# Interface edits in a nanobody designed against a Moraxella AlpA family protein

The target was an AlpA family phage regulatory protein from Moraxella.

Target sequence: MTQDKPTTLPKDGMSRISQILPFLPIGKSTVWAWVKDGKFPAPIKLSPTVTVWRNSDIHDWLNAYGVQ

Starting nanobody, numbered sequentially along the chain: EVQLVESGGGLVQPGGSLRLSCAASGFTFRNYAMSWVRQAPGKGLEWVAVILAPGGLTDYVDSVKGRFTISRDNAKKSLYLQMNSLRAEDTAVYYCARVSLGIGGPPVSFGVRGQGTLVTVSS

Predicted structure:
């Protein structure tokens, strides 16, 4: 249960905020502020309660901003 | 080999200011996100601030927002932390760190860092 997360972010598929945060050098509130400002990849709203990001967009963002 | 060398620490009164510097070598500095982390006496490492490559995008731990400013000079391969309105709880050894993804460990890692520079805030 506490050890069920992978040690890497998958290269494909989609992930929720809780799944991507460990891979980001910024805080959760900054993620949302930067989505609004166009400084972080826009998420996809699959339903009123399910918001995800494409994993490829997160990897591209990390690479573009020097997190390797 | 990768080297990070911090400087600029010292003794300062509450409310005072210090500017920390970090000289980087052995890697293409402008391509890496950089961070300051600190360790207070008897405590673990605390992330303080990050600046993304090549610059312009920054984030801070809440306790230092509005008081500290991270910056970088890619031509000089240098990272800076301007610390204003210092408080006793800011007392720590400050480390310059290259932000990387950890292999086999935490996804974001601060393991590539210098020897640190001591900041003491005391009246």
């Amino acid at each position: 249960m506490t050890q069920d997360k992978p040690t890497t972010l998958p290269k494909d598929g989609m992930s929720r905020i809780s799944q991507i945060l460990p891979f980001l050098p910024i805080g959760k509130s900054t993620v949302w502020a930067w989505v609004k400002d166009g400084k972080f990849p826009a998420p996809i709203k699959l339903s009123p309660t399910v918001t995800v990001w494409r994993n490829s967009d997160i990897h591209d963002w990390l690479n573009a901003y020097g997190v390797q | 080999e990768v080297q990070l060398v911090e400087s600029g620490g010292g003794l300062v009164q509450p409310g005072g200011s210090l500017r920390l510097s970090c000289a980087a070598s052995g890697f293409t500095f402008r391509n890496y996100a950089m961070s300051w982390v600190r360790q207070a006496p008897g405590k673990g490492l605390e992330w303080v601030a990050v600046i993304l490559a090549p610059g312009g995008l920054t984030d801070y731990v809440d306790s230092v927002k509005g008081r500290f400013t991270i910056s970088r000079d890619n031509a000089k391969k240098s990272l800076y932390l301007q610390m204003n309105s210092l408080r006793a709880e800011d007392t720590a050894v400050y480390y310059c760190a290259r932000v990387s993804l950890g292999i086999g460990g935490p996804p974001v890692s601060f393991g590539v860092r210098g020897q640190g520079t001591l900041v003491t805030v005391s009246s």

All structures and effects described here were computed, and none was measured in an experiment.

## Mutant 1

Pro106→Tyr and Val108→Ile, both in the binder's CDR3, were together predicted to stabilize the complex. Pro106 had made no consistent contact, whereas tyrosine lay against target Pro6, Thr7 and Thr8. Isoleucine kept the valine's contacts with target Phe23 and Leu24, reached Pro25 and formed a main-chain hydrogen bond with Pro22. Both larger side chains probably buried more surface, although their contributions could not be separated. This mutant replaced the starting design as the reference, on which further edits were made.

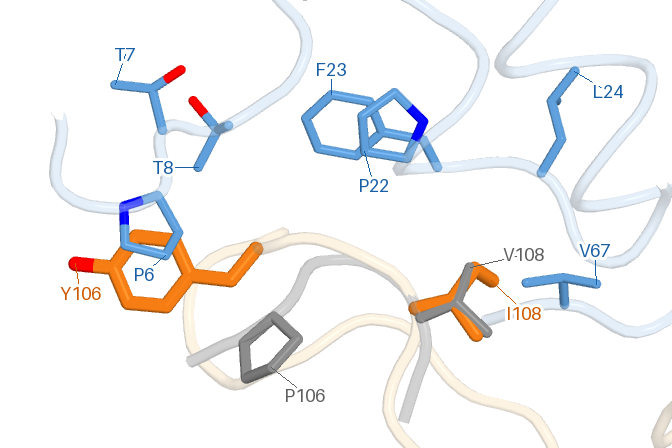
Val108→Ile and Pro106→Tyr, with old side chains in gray, new ones in orange and target residues, including Pro6, Thr7, Phe23 and Leu24, in blue. The close-ups each come from a single predicted structure, whose polar contacts are dashed; the description keeps to bonds found in a majority of the models.

## Mutant 2

The predicted effect of Asn31→Met with Gly105→Val was negative. The backbone of binder Asn31 had hydrogen-bonded to target Gln68, which methionine only grazed, and Val105 found no lasting partner. Binder Tyr106 also lost target Thr7, and Ile108 its bond to target Pro22, suggesting that replacing the flexible glycine had disturbed CDR3. Neither edit was kept.

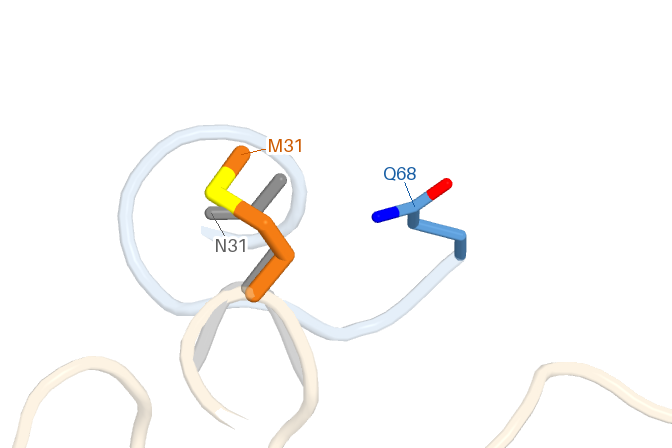
Asn31→Met beside target Gln68.

## Mutant 3

Combining Tyr32→Thr and Asp59→His produced a large predicted loss. In the reference, binder Tyr32 rested on target Gln68, while binder Asp59 contacted target Ile26 and hydrogen-bonded to Thr30 and the backbone of Gly27. The mutant could not be placed reliably on the target, so its contacts were unknown. A compact carboxylate plausibly suited those hydrogen-bond donors better than an imidazole ring, but removing the tyrosine may also have mattered.

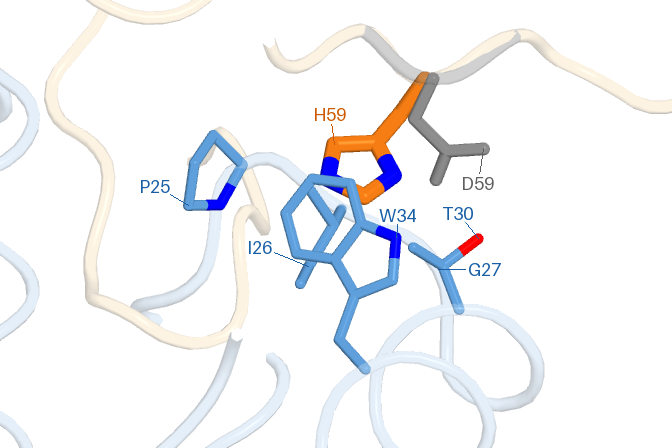
Asp59→His, superimposed on the reference pose, near target Ile26, Gly27 and Thr30.

## Mutant 4

Gly56→Asp, Ser100→Glu, Tyr106→Ile and Ile108→Val were jointly computed to be highly unfavorable. Ile106 lost the tyrosine's contacts with target Pro6, Thr7 and Thr8, and Val108 no longer reached target Pro25. The new acidic residues merely brushed target Tyr65 and Gln68. Reduced CDR3 packing was the likeliest cause, and a new contact between binder Pro54 and target Tyr65 did not compensate.

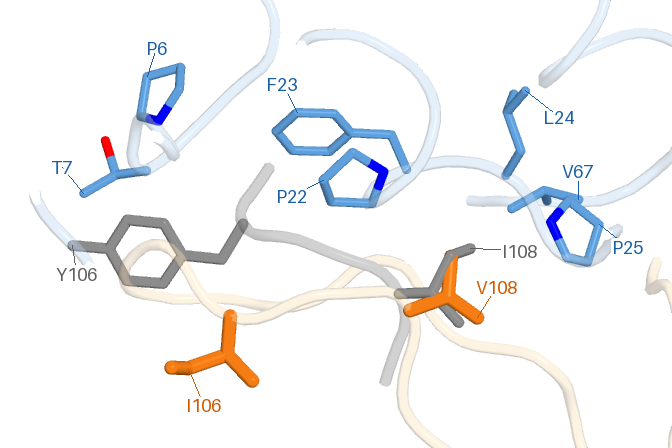
Ile108→Val and Tyr106→Ile among target Pro6, Thr7 and Pro22 to Pro25.

## Mutant 5

The mutant carrying Asn31→Lys, Pro54→Lys, Leu101→Arg and Ile103→Pro was expected to be a stronger binder. Leu101 had lain against target Phe23, Val67 and Gln68. Arginine exchanged Phe23 for target Leu62 and added hydrogen bonds to target His59, Asn63 and the backbone of Val67, along with a main-chain bond to Gln68. Its long aliphatic stem and polar tip appeared well matched to this mixed surface.

Binder Lys54 also reached target Ala64 and Tyr65, where proline had made no stable contact, so arginine could not take sole credit. Lys31 preserved the backbone bond to target Gln68, position 103 stayed out of the interface, and Tyr106 lost target Thr7. All four edits entered the reference.

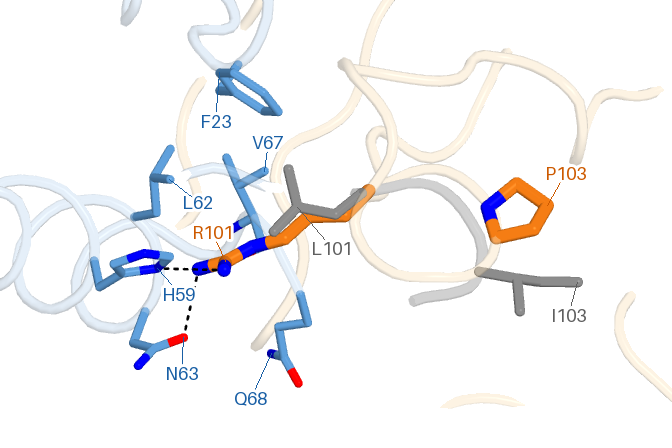
Leu101→Arg and Ile103→Pro with target His59, Leu62, Asn63, Val67 and Gln68.

## Mutant 6

Tyr32→Ile and Ile108→Gly were predicted to destabilize the complex. Ile32 still met target Gln68, but Gly108 gave up the packing against target Phe23, Leu24 and Pro25 and the bond to Pro22. Neighboring binder residues loosened too: Pro107 left target Pro22 and Phe23, and Lys31 lost its bond to Gln68. The isoleucine side chain at 108 had probably anchored this stretch of CDR3 to the nonpolar patch.

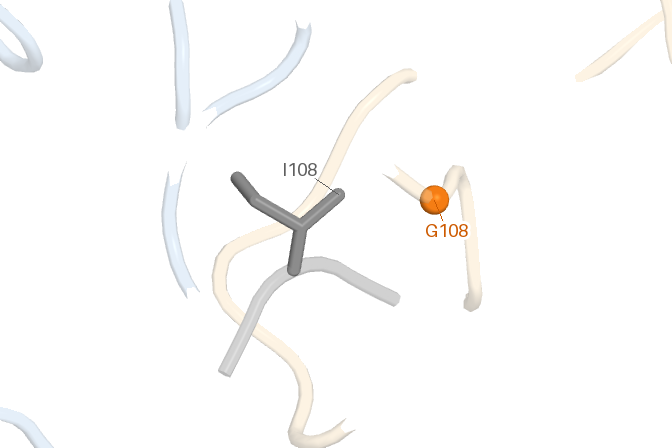
Ile108→Gly, with the reference binder superimposed on the mutant's pose.

## Mutant 7

Gly55→Asp together with Pro107→Gly gave a predicted gain. Where glycine had lacked a regular partner, Asp55 packed against target Tyr65 and hydrogen-bonded to it, a natural role for a carboxylate beside a tyrosine. Gly107 retained little of the proline's contact with target Pro22 and Phe23, but binder Tyr106 gained Phe23, perhaps because the loop could bend more freely. Both edits were carried forward in the new reference.

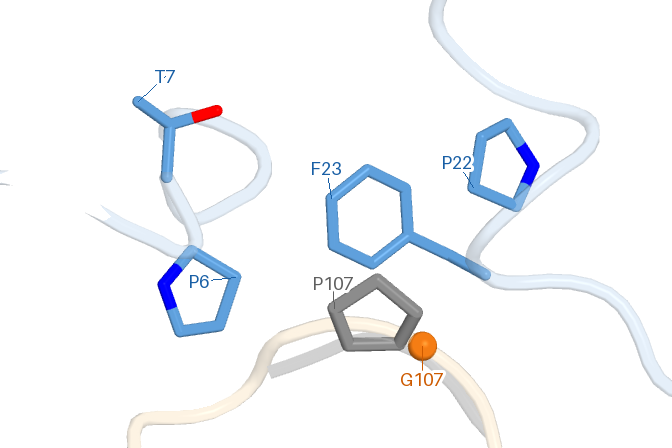
Pro107→Gly near target Pro6, Thr7, Pro22 and Phe23.

## Mutant 8

For Lys54→Trp, Ser100→Thr, Tyr106→Ser and Gly107→Val, the predicted effect was strongly negative. In the reference, Tyr106 bridged target Pro6 and Thr7 on one side and Pro22 and Phe23 on the other, whereas serine made only glancing contacts. Trp54 stayed on target Tyr65, although binder Leu57 lost it, and Thr100 remained peripheral. Val107 gained packing against target Pro22 and Phe23, which apparently could not make up for the missing aromatic bridge and the other changes.

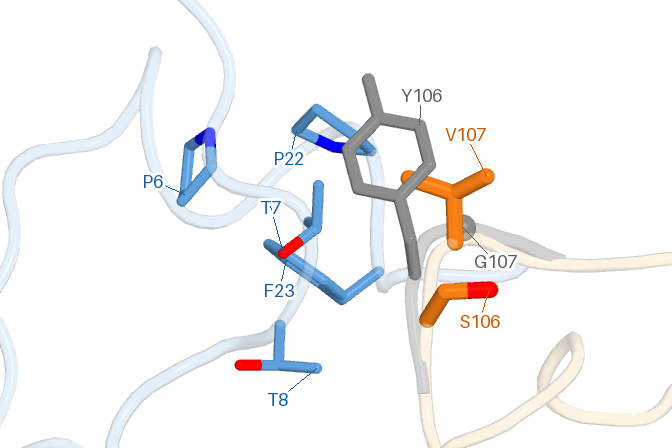
Tyr106→Ser and Gly107→Val with target Pro6, Thr7, Thr8, Pro22 and Phe23.

## Mutant 9

With Lys54→Pro and Tyr106→Gly, the nanobody was expected to be a weaker binder. Proline lost the lysine's contact with target Tyr65, and the adjacent binder Asp55 disengaged from that tyrosine as well. Gly106 only skimmed target Thr7 and Phe23, and binder Arg101 lost its main-chain bond to target Gln68. Although binder Ile108 recovered a backbone bond to target Pro22 that the reference now lacked, both edited loops had shed packing, and either could have been responsible.

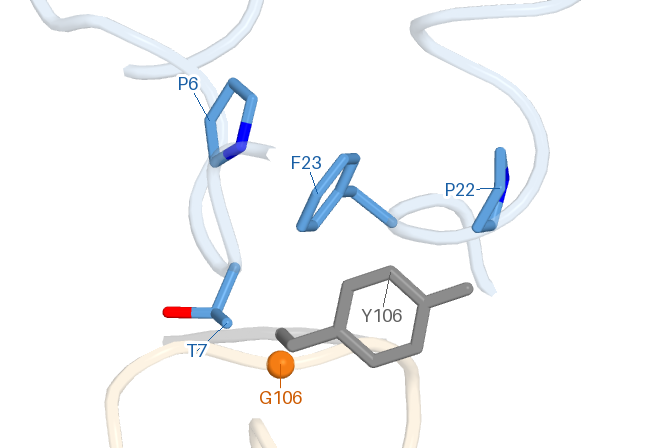
Tyr106→Gly beside target Pro6, Thr7, Pro22 and Phe23.

## Mutant 10

Lys31→Leu, Ala53→Met, Asp59→Leu and Gly107→Trp were predicted to destabilize the complex severely. No dependable binding geometry emerged. Leucine could not have supplied the aspartate's side-chain hydrogen bonds to target Gly27 and Thr30. Added bulk may also have interfered at binder position 53, whose backbone had bonded to target Tyr65, or at 107, beside target Pro22 and Phe23.

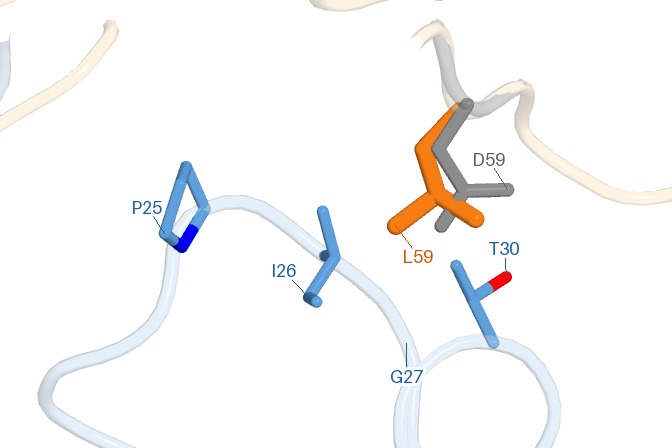
Asp59→Leu, overlaid on the reference pose, with target Pro25, Ile26, Gly27 and Thr30.

## Mutant 11

The pair Asp59→Arg and Ile108→Leu was computed to be very unfavorable. Arginine still hydrogen-bonded to target Thr30 but lost Ile26 and the Gly27 backbone. This was consistent with a need for an acceptor there, since the arginine side chain is a donor. Leucine kept target Pro25 but left Phe23 and Leu24, suggesting that shape mattered as well as hydrophobicity. Other contacts shifted: target Pro25 passed from binder Val50 to Leu52, and binder Arg101 lost hold of target Gln68.

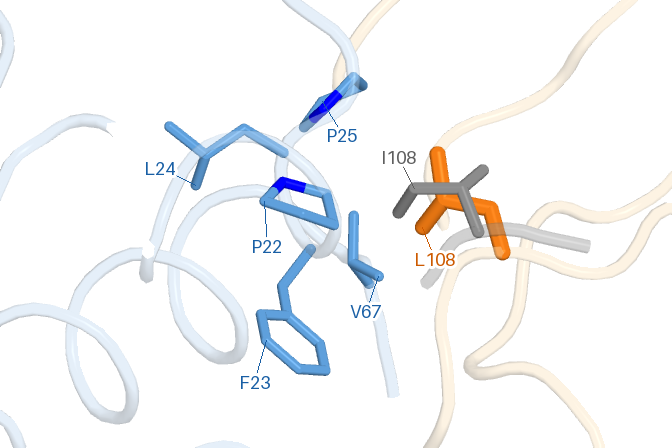
Ile108→Leu with target Pro22 to Pro25 and Val67.

## Mutant 12

Introducing Val50→Trp, Ser100→Met, Gly105→Glu and Gly107→Met led to a large predicted loss. The mutant's position on the target was uncertain. Of the original residues, only Val50 had made a firm contact, with target Pro25. Every edit added volume, so crowding was plausible, but there were no reliable contacts to identify the cause.

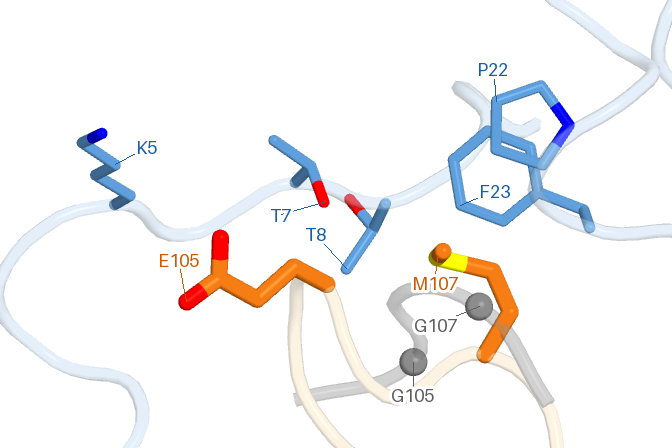
Gly107→Met and Gly105→Glu near target Lys5, Thr7, Thr8, Pro22 and Phe23.

## Mutant 13

The CDR2 edits Leu52→Arg and Leu57→Tyr yielded what was expected to be a much weaker binder. Leu52 had nestled among target Trp34, Trp61 and Tyr65, and Leu57 against target Trp34, Lys39 and Tyr65. No trustworthy complex was obtained for the mutant. Burying a charge in this aromatic cluster may have been costly, and the larger tyrosine may have fitted poorly beside it.

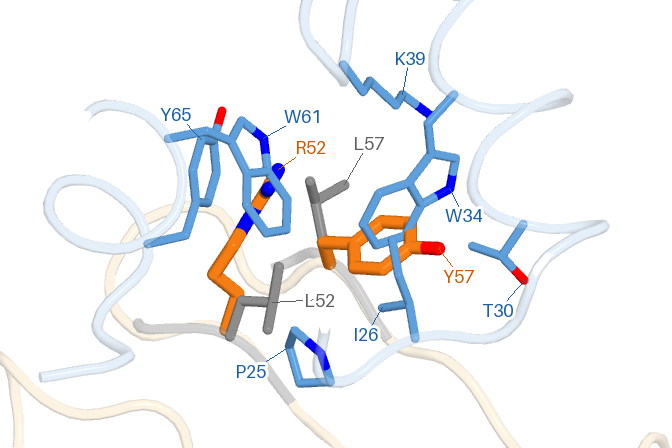
Leu52→Arg and Leu57→Tyr, placed on the reference pose, with target Trp34, Lys39, Trp61 and Tyr65.

## Mutant 14

In CDR1, Lys31→Phe and Ala33→Arg had a strongly negative predicted effect. Both original residues had bonded through their backbones, Lys31 to target Gln68 and Ala33 to target Gly66. The mutant's binding mode was unresolved, but such bonds require close approach, which a long arginine in place of alanine could have prevented. A contribution from the phenylalanine could not be excluded.

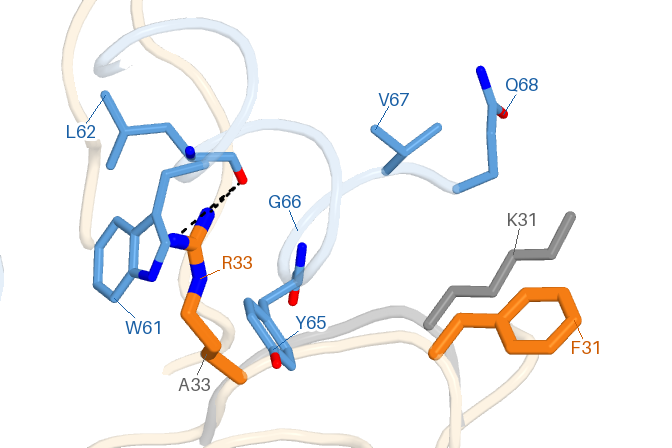
Ala33→Arg and Lys31→Phe with target Trp61, Leu62 and Tyr65 to Gln68.

## Mutant 15

Lys54→Pro with Tyr106→Ile was computed to be unfavorable. Pro54 left target Tyr65 and scarcely reached Ala64, while binder Asp55 lost its hydrogen bond to that tyrosine. Ile106 held target Thr7 but not Pro6, Pro22 or Phe23. A branched aliphatic group thus seemed unable to span the two target segments as the aromatic ring had.

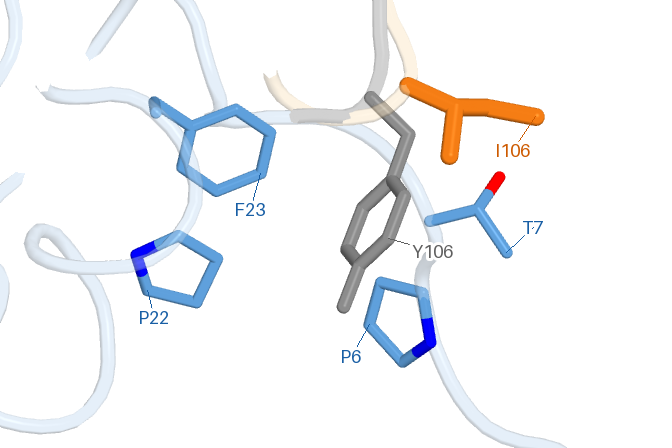
Tyr106→Ile beside target Pro6, Thr7, Pro22 and Phe23.

## Mutant 16

Lys54→Pro and Tyr106→Pro, which restored two starting residues, brought a large predicted loss. Position 54 again lost target Tyr65, and Pro106 made only faint contact with target Thr7 and Phe23, although binder Ile108 regained its bond to target Pro22. Because mutants 9 and 15 shared the edit at 54, the comparison suggested that proline was less suitable at 106 than glycine or isoleucine. The contacts did not explain that difference.

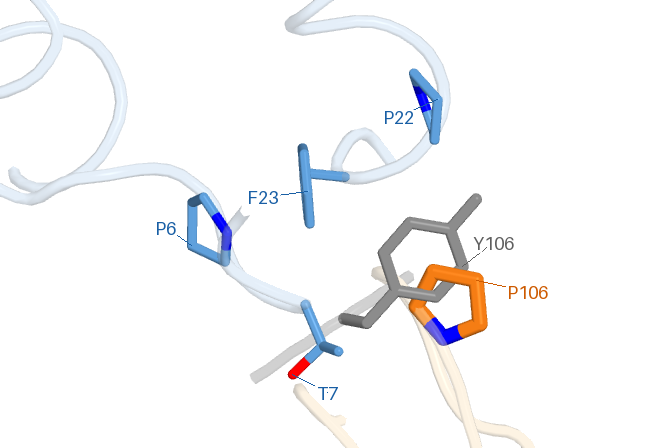
Tyr106→Pro beside target Pro6, Thr7, Pro22 and Phe23.

## Mutant 17

Lys54→Met and Arg101→Ser were predicted to destabilize the complex greatly. Methionine maintained the contact with target Tyr65. Serine kept only the main-chain bond to target Gln68, losing the arginine's packing and its hydrogen bonds to target His59, Asn63 and Val67. The short side chain at 101 was therefore the more probable cause, although that edit was not tested alone.

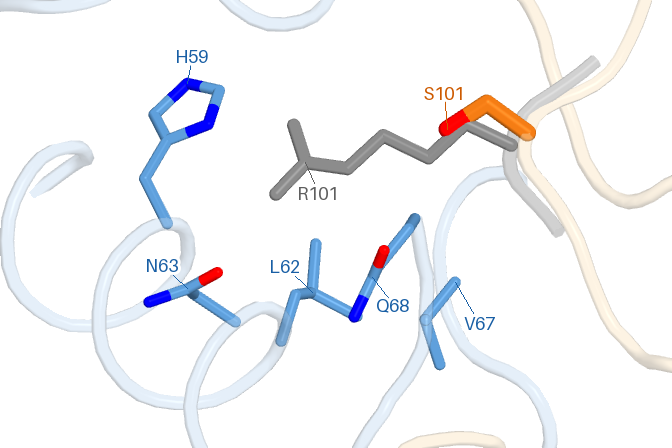
Arg101→Ser with target His59, Leu62, Asn63, Val67 and Gln68.

## Mutant 18

The nanobody bearing Lys54→Pro and Ile108→Val was expected to be a far weaker binder. Pro54 had no persistent contact, binder Asp55 lost its hydrogen bond to target Tyr65, and valine retained target Phe23 and Leu24 but not Pro25. As in mutant 4, one carbon fewer at 108 appeared to leave the patch incompletely covered, here alongside a looser CDR2.

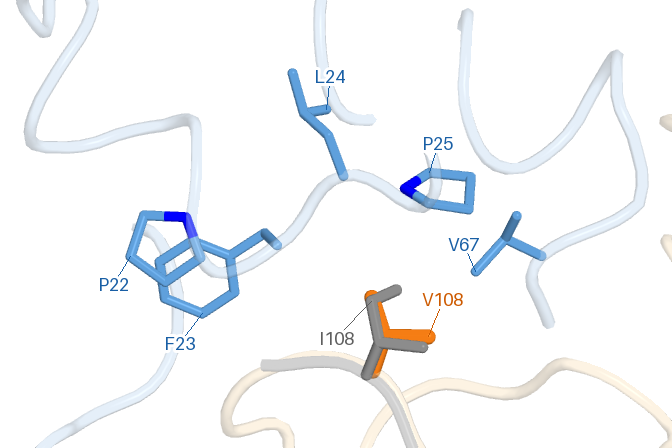
Ile108→Val with target Pro22 to Pro25 and Val67.

## The resulting design and the target's preferences

Mutant 7 was the best design overall, with a large predicted gain over the start. It carried Asn31→Lys, Pro54→Lys, Gly55→Asp, Leu101→Arg, Ile103→Pro, Pro106→Tyr, Pro107→Gly and Val108→Ile, and its interface was modeled with confidence.

Final sequence: EVQLVESGGGLVQPGGSLRLSCAASGFTFRKYAMSWVRQAPGKGLEWVAVILAKDGLTDYVDSVKGRFTISRDNAKKSLYLQMNSLRAEDTAVYYCARVSRGPGGYGISFGVRGQGTLVTVSS

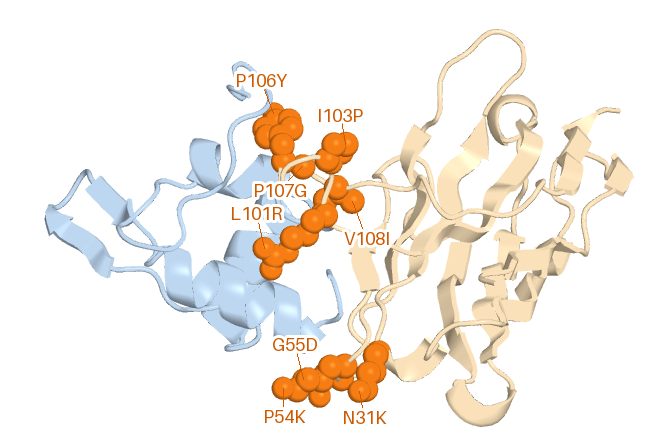
The whole final complex, with the target in pale blue, the binder in pale orange and side chains that differ from the start as orange spheres.

Since every mutant combined edits, preferences at single positions remained inferences. In CDR3, the predictions favored an aromatic tyrosine at 106 bridging target Pro6 and Thr7 to Pro22 and Phe23, and isoleucine at 108 covering target Phe23 to Pro25. At 101 they favored arginine, a long hydrogen-bond donor able to reach target His59, Asn63 and Val67.

In CDR2, they favored valine at 50 against target Pro25, leucines at 52 and 57 against the target's aromatic cluster, and Lys54 and Asp55 against target Tyr65. Binder position 59 was best served by aspartate, a short acceptor for target Gly27 and Thr30. Backbone bonds from binder positions 31, 33 and 53, with packing from Tyr32 and Val99, held the target's C-terminal segment.

The predictions disfavored combinations that replaced binder Asp59 or Tyr106, shortened Arg101, shrank or reshaped Ile108, returned proline to 54, placed a charge at 52, or added bulk at 33, 50 or 53.